# Reading an antibody interface on a bacterial MmcQ/YjbR protein

How does an antibody grip a surface where arginines and lysines sit among acidic groups and aromatic rings? The site on this bacterial MmcQ/YjbR family DNA-binding protein poses that problem, mixing charge, hydrogen bonding and nonpolar packing across loops, strands and helices.

Target sequence: MRGAGGMDMEGAAKLALALPEVLGGVGETGYANFDVGGKAMAWSYLARPDPKAARVLVPGVLAVRCAKETKAMLLEAAPERFFTDDHYRTYPAVLVRLEAIEAEELDGLLRGAWKTVAPTAVKKRHPHL

Starting Fv: VH: QVQLKQSGAELMKPGASVKISCKATGYTFTDYEMEWVKQRPGHGLEWIGEILPKEGVGNYNEKFKGKATLTADTSSNTAYMQLSSLTSEDSAVYYCARGAPGGGDYALSFAFAFWGQGTSVTVSS VL: DIQLTQSPASLSASVGETVTITCRASGNINGFLAWYQQKQGKSPQLLVYNAKRLADGVPSRFSGSGSGTQYSLKINSLQPEDFGNYYCQHDITWPYTFGGGTKLELK

Predicted complex (target, then binder):
Amino acid sequence: MRGAGGMDMEGAAKLALALPEVLGGVGETGYANFDVGGKAMAWSYLARPDPKAARVLVPGVLAVRCAKETKAMLLEAAPERFFTDDHYRTYPAVLVRLEAIEAEELDGLLRGAWKTVAPTAVKKRHPHL
Amino acid sequence: QVQLKQSGAELMKPGASVKISCKATGYTFTDYEMEWVKQRPGHGLEWIGEILPKEGVGNYNEKFKGKATLTADTSSNTAYMQLSSLTSEDSAVYYCARGAPGGGDYALSFAFAFWGQGTSVTVSS
Amino acid sequence: DIQLTQSPASLSASVGETVTITCRASGNINGFLAWYQQKQGKSPQLLVYNAKRLADGVPSRFSGSGSGTQYSLKINSLQPEDFGNYYCQHDITWPYTFGGGTKLELK
């Protein structure tokens, strides 16, 4: 059940796959990944809430590549929809609770991730993005 | 740059115990699991288990419960594996390894991106 | 436990050839599959993770593919440094397991 303006993984996939030359999708087990030029731009979150158990997929959470400075700002400004954990603490990606984010905001984050990871040749083919 | 440096080769008698060390540099030791792998000719590679240095928790492949004990010393950034009651079947090269993420495009992988150089354990027959 | 079956167990090829190594899982591993290269006397080195993503510094002549239970590593235009042993490994859940290996030899 989504909150006001929230999303699900299917909606997130539509936004990611609409970007130029993005490959990926949501697998049979619900695990999502999205790449451009062989580099990951967004993917599903696997958590380990119990240190004695293997990691488990957390439905409705998408990791999105972003600059560390942007990550810090998002975490401060909107903790209801952005978070991190020890595993991601120093990594340039933010964890997004899809049920709490608007489509326009997520689209902006995914475009930023694309620009960050896409190879120069891909960016040159799509200069207006 | 992530580096894992293991202790040197061991020549052991049956029934003894041995403790192998793996010193980590180039990253925050407590942020990542440390994996242990056994390699013996004819038996390929086997995952022994992992240590979570922050929690002090070891998780084991059932095959190695009672044989291996995994620990970590966060003050020296060193993981340890102790093998008990050694037999000739314990003769192998043992690796420590760390998974991703650690850099580059390894953002979401549990694959073993960084490996120690290996420690040969030989148990005399 | 999920078992990984690698094929072939050994393979002879010449420099410049293209080779493909396969790895079949006994259950769905949903792309949680890695490939390692191990040269004589050295530790394994990660080549591919998440089935198709190249590790840092790995030449583009290596590529991974597959989904579900069927996976492949392809090496285009073999170079002398590519000869050695190759292992697949799944990382979807415990225990992590490895394929039996493929020895790639110069013909």

All structures and binding effects here are predicted from computer models, not measured. Numbering is sequential along each chain. Antibody residues carry VH or VL, and unlabelled residues belong to the target. Each design makes one substitution in the baseline, the best design so far.

## VH E50K

VH E50, in CDR-H2, forms a salt bridge with R48. Its replacement by lysine is worth a look, because it severely impairs predicted binding. No reliable pose emerges, probably because repulsion replaces attraction beside the arginine. The baseline stands.

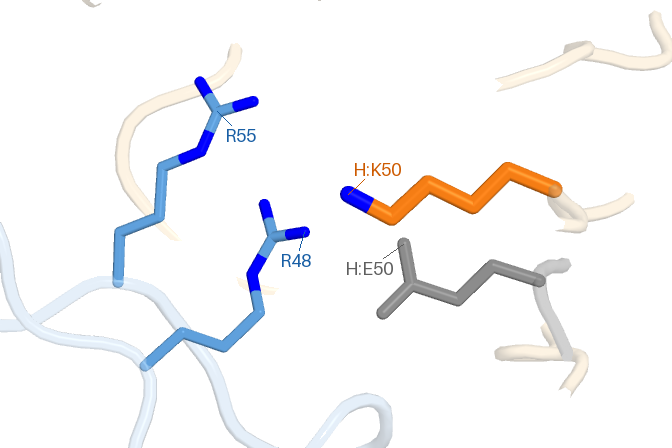
VH E50K near R48 and R55, with the old side chain gray, the new one orange and target residues blue. The close-ups each come from a single predicted structure, whose polar contacts are dashed; a bond that most other predictions lack is treated as absent in the text.

## VH F110P

VH F110, in CDR-H3, packs against L46 and R55. With proline here, the antibody is predicted to bind more weakly than the baseline. Its placement is uncertain, but losing the broad ring and constraining the backbone could both contribute. Phenylalanine stays.

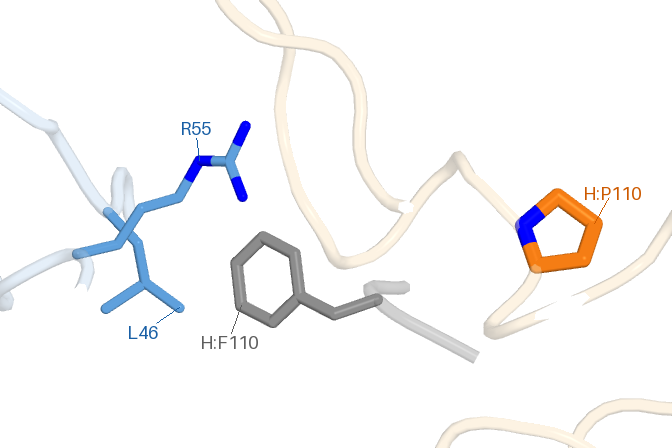
VH F110P laid onto the earlier design's pose, with L46 and R55.

## VH A100T

VH A100, in CDR-H3, only grazes H87. In the A100T variant, predicted recognition improves, and this design becomes the baseline. Threonine also just brushes H87, while VH A107 loses its packing on Y91. These contacts do not explain the gain.

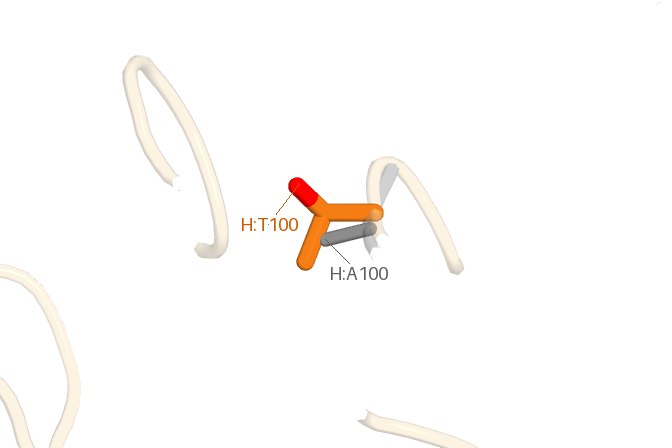
VH A100T, with no target residue close enough to be drawn.

## VH E33K

VH E33, in CDR-H1, lies against R48 and forms salt bridges with both R48 and R55. As a result of E33K, predicted affinity falls sharply. The model finds no convincing pose, suggesting that this arginine pair needs an acidic partner. Glutamate is retained.

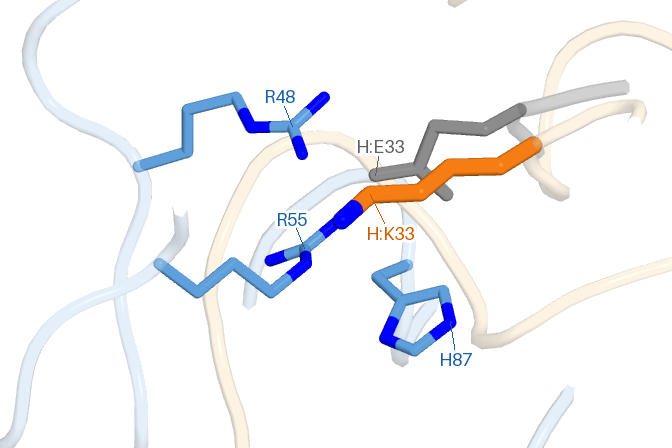
VH E33K laid onto the earlier design's pose, with R48, R55 and H87.

## VL R53N

VL R53, in CDR-L2, makes a salt bridge with D35 on a target strand. R53N is informative because it barely moves predicted binding. Asparagine hydrogen-bonds to D35 and the backbone of G38, so neutral polar contacts can apparently stand in for the charge. The baseline keeps arginine.

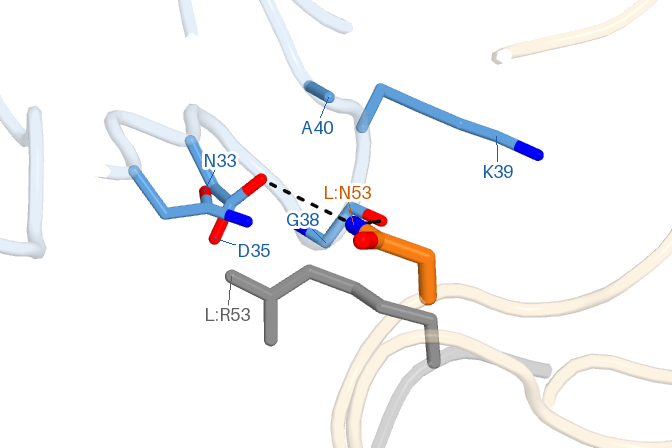
VL R53N beside N33, D35, G38, K39 and A40.

## VH V57P

VH V57, in CDR-H2, rests against P51 and K52 in a target loop. The proline design is expected to bind far more weakly than the baseline and is set aside. It has no dependable pose. Proline lacks a backbone NH and restricts backbone angles, which may distort CDR-H2.

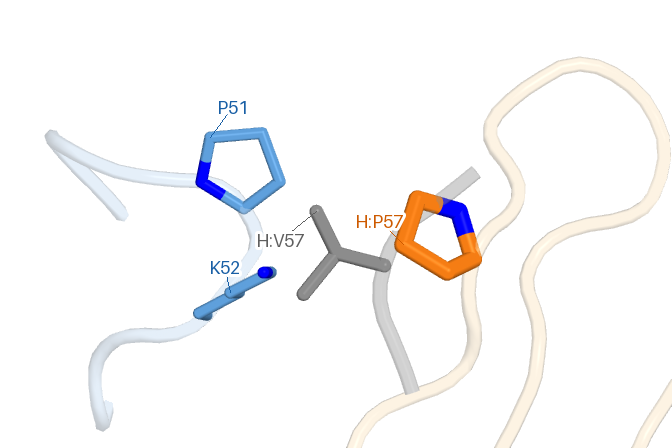
VH V57P beside P51 and K52.

## VH T28W

VH T28, in CDR-H1, makes only glancing contact with R89. In the T28W variant, computed recognition roughly equals that of the baseline, so threonine remains. Tryptophan does pack on R89, but an added contact at the edge of an interface may be too exposed to matter much.

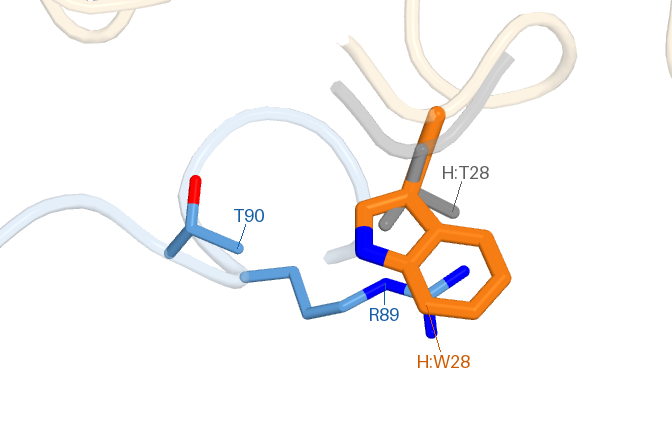
VH T28W near R89 and T90.

## VH L52Y

VH L52, in CDR-H2, packs against R48 and P51. With L52Y, predicted affinity decreases. Tyrosine gives up both contacts and merely skims D86, and VH E55 loses P51. New packing of VH A107 on Y91 and VH L108 on A40 does not compensate. The smaller leucine probably fits better, and it stays.

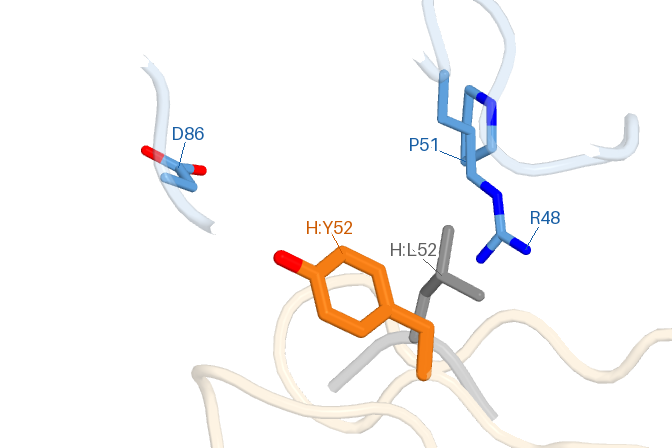
VH L52Y with R48, P51 and D86.

## VH G99I

VH G99, in CDR-H3, has no consistent contact with the target. G99I is worth a look, because it improves predicted binding, giving a new baseline. Isoleucine touches R55 and H87 only lightly. It may fill spare space or stiffen the loop, though the contacts alone cannot settle this.

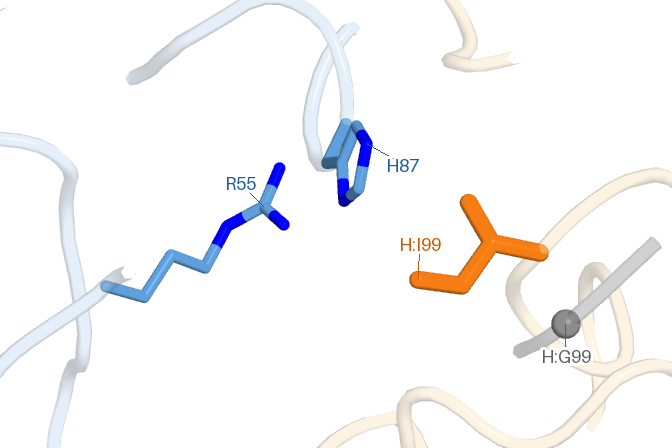
VH G99I near R55 and H87.

## VH A107P

VH A107, in CDR-H3, packs on W43. The proline design is predicted to bind more strongly and becomes the baseline. Proline sits lightly against A40, W43 and Y91, while VH I99 now packs on H87. A plausible reading is that the ring holds this glycine-rich loop in a suitable shape.

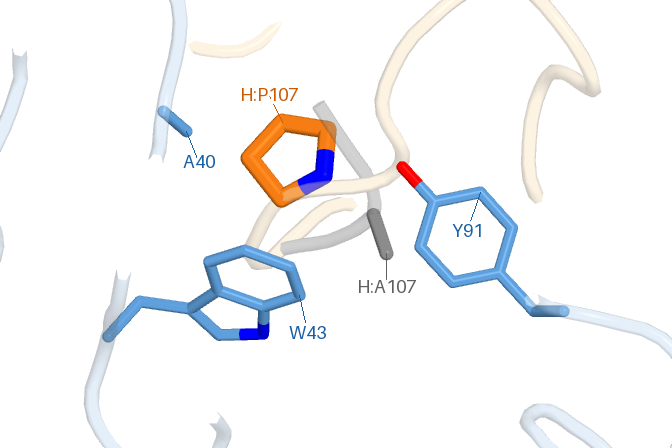
VH A107P among A40, W43 and Y91.

## VL F32M

VL F32, in CDR-L1, lies against Y31 and L46. In the F32M variant, predicted recognition is poorer, so phenylalanine is kept. Methionine reaches both partners, but VH E33 loses its packing on R48. A flat, rigid ring probably suits this nonpolar patch better than a flexible chain.

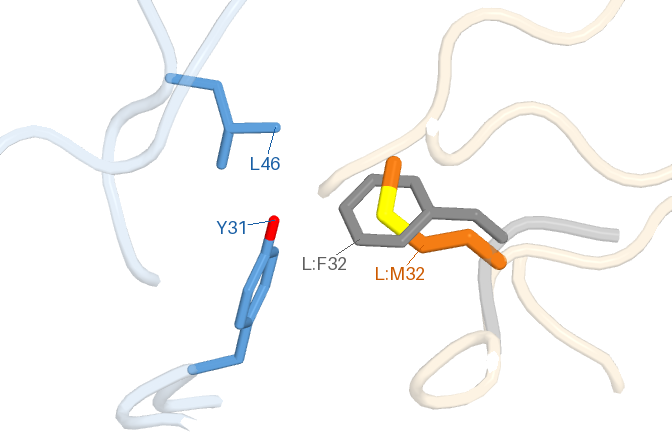
VL F32M beside Y31 and L46.

## VH F110K

In the current baseline, VH F110 packs on L46, R55 and H87. As a result of F110K, predicted affinity drops, and the substitution is discarded. Lysine brings positive charge close to R48 and R55. Packing is also lost between VH I99 and H87, VL N30 and Y31, and VL F32 and L46. Together with the proline result, this suggests that the ring supports the interface, with repulsion an added cost for lysine.

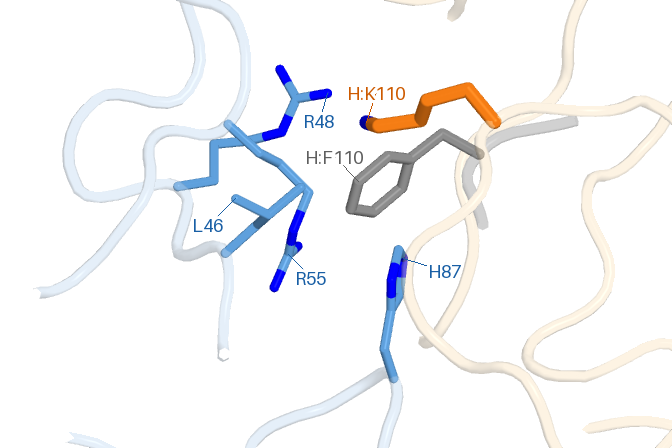
VH F110K with L46, R48, R55 and H87.

## VL R53Y

VL R53 now hydrogen-bonds to N33 and the G38 backbone, besides pairing with D35. R53Y deserves attention because it strengthens predicted binding, and it joins the baseline. Tyrosine hydrogen-bonds to N33 and D35 and packs on D35, a combination that may explain its advantage.

Elsewhere, VH D105 gains packing and a salt bridge with K39, and the VH G104 backbone bonds to R65. VH L108 loses its packing on W43, as does VL N30 on Y31.

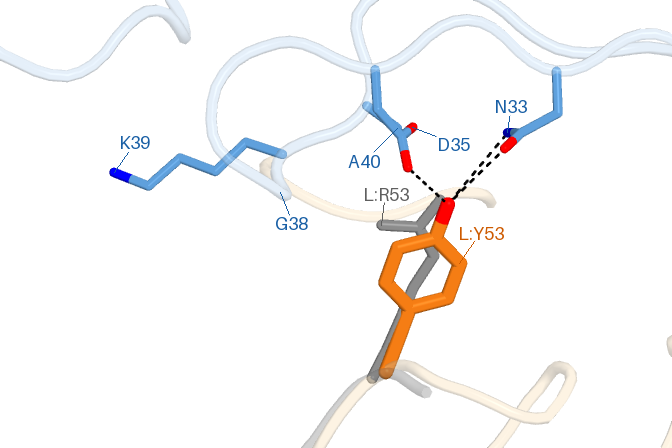
VL R53Y beside N33, D35, G38, K39 and A40.

## VL W94F

VL W94, in CDR-L3, covers K52, A53 and A54. The phenylalanine design is expected to bind about as strongly as the baseline, which keeps tryptophan. The smaller ring loses K52 but holds both alanines, while VL N30 gains packing on T29 and VL K52 a hydrogen bond to N33. Either ring seems adequate.

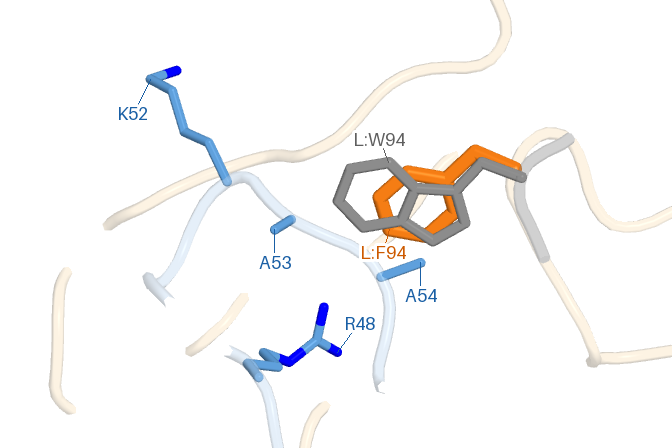
VL W94F near target residues R48, K52, A53 and A54.

## VL Y53L

VL Y53 packs on D35 and hydrogen-bonds to it and to N33. In the Y53L variant, predicted recognition is much poorer, so tyrosine stays. Leucine packs on D35 and G38, but its side chain cannot hydrogen-bond. Arginine, asparagine and tyrosine all can, which suggests that D35 needs a polar partner.

Contacts also shift in VH. VH L108 trades H87 and Y91 for W43, the VH D105 backbone bonds to Y91 instead of A40, and VH Y32 gains a bond to the H87 backbone.

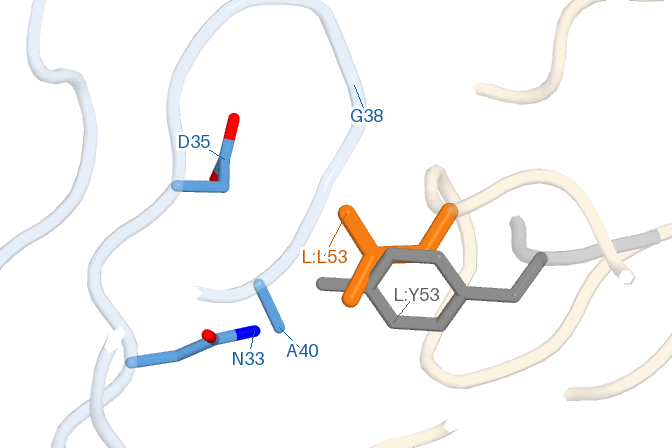
VL Y53L beside N33, D35, G38 and A40.

## VH E55Y

VH E55, in CDR-H2, rests on P51. With E55Y, predicted affinity holds about level, and the baseline is unchanged. Tyrosine packs on the same proline, suggesting that this contact does not depend on charge.

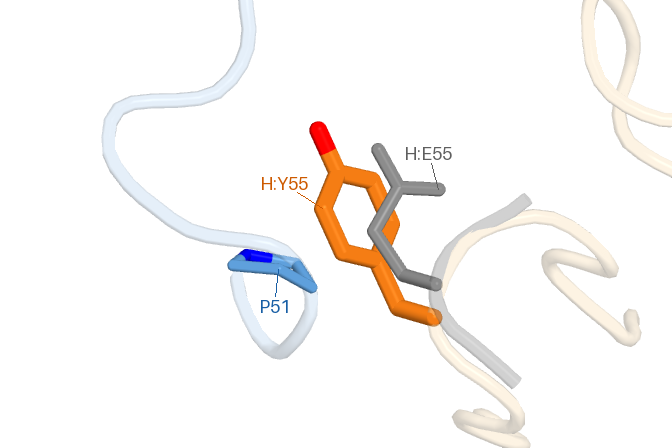
VH E55Y beside P51.

## The resulting design

The best design carries VH G99I, VH A100T, VH A107P and VL R53Y. It is predicted to bind far better than the starting antibody, and its interface is modelled with confidence.

Final Fv: VH: QVQLKQSGAELMKPGASVKISCKATGYTFTDYEMEWVKQRPGHGLEWIGEILPKEGVGNYNEKFKGKATLTADTSSNTAYMQLSSLTSEDSAVYYCARITPGGGDYPLSFAFAFWGQGTSVTVSS VL: DIQLTQSPASLSASVGETVTITCRASGNINGFLAWYQQKQGKSPQLLVYNAKYLADGVPSRFSGSGSGTQYSLKINSLQPEDFGNYYCQHDITWPYTFGGGTKLELK

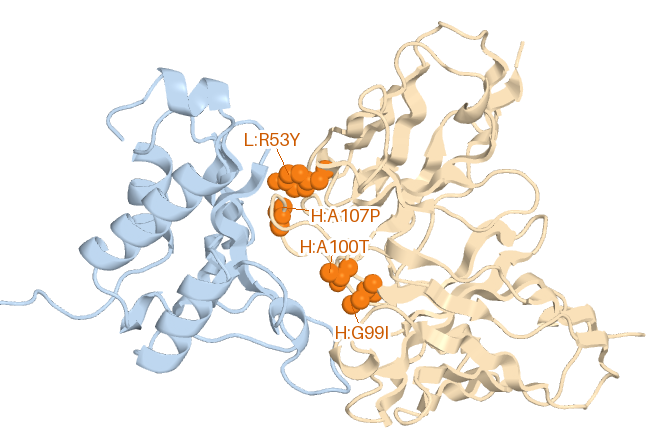
The whole final complex, with the target pale blue, the antibody pale orange and side chains that differ from the start as orange spheres.

## What this target wants

The predictions favor acidic side chains at VH 33, facing R48 and R55, and at VH 50, facing R48. They favor phenylalanine at VH 110 and VL 32 around L46, and compact nonpolar side chains at VH 52 and VH 57 against the P51 loop. Salt bridges from VH D31 to R89, VH K54 to D86, and VH D105 to K39 and R65 also appear in the model, though no substitution tests them.

At VL 53, the models prefer a hydrogen-bond donor for D35, with tyrosine the best of those tried. In CDR-H3, they favor isoleucine at VH 99, threonine at VH 100 and proline at VH 107, possibly for loop shape. VH 28, VH 55 and VL 94 tolerate the aromatic replacements tried, without gain.

The predictions argue against lysine near R48 and R55, proline at VH 57 or VH 110, tyrosine at VH 52, methionine at VL 32, and a purely nonpolar side chain facing D35.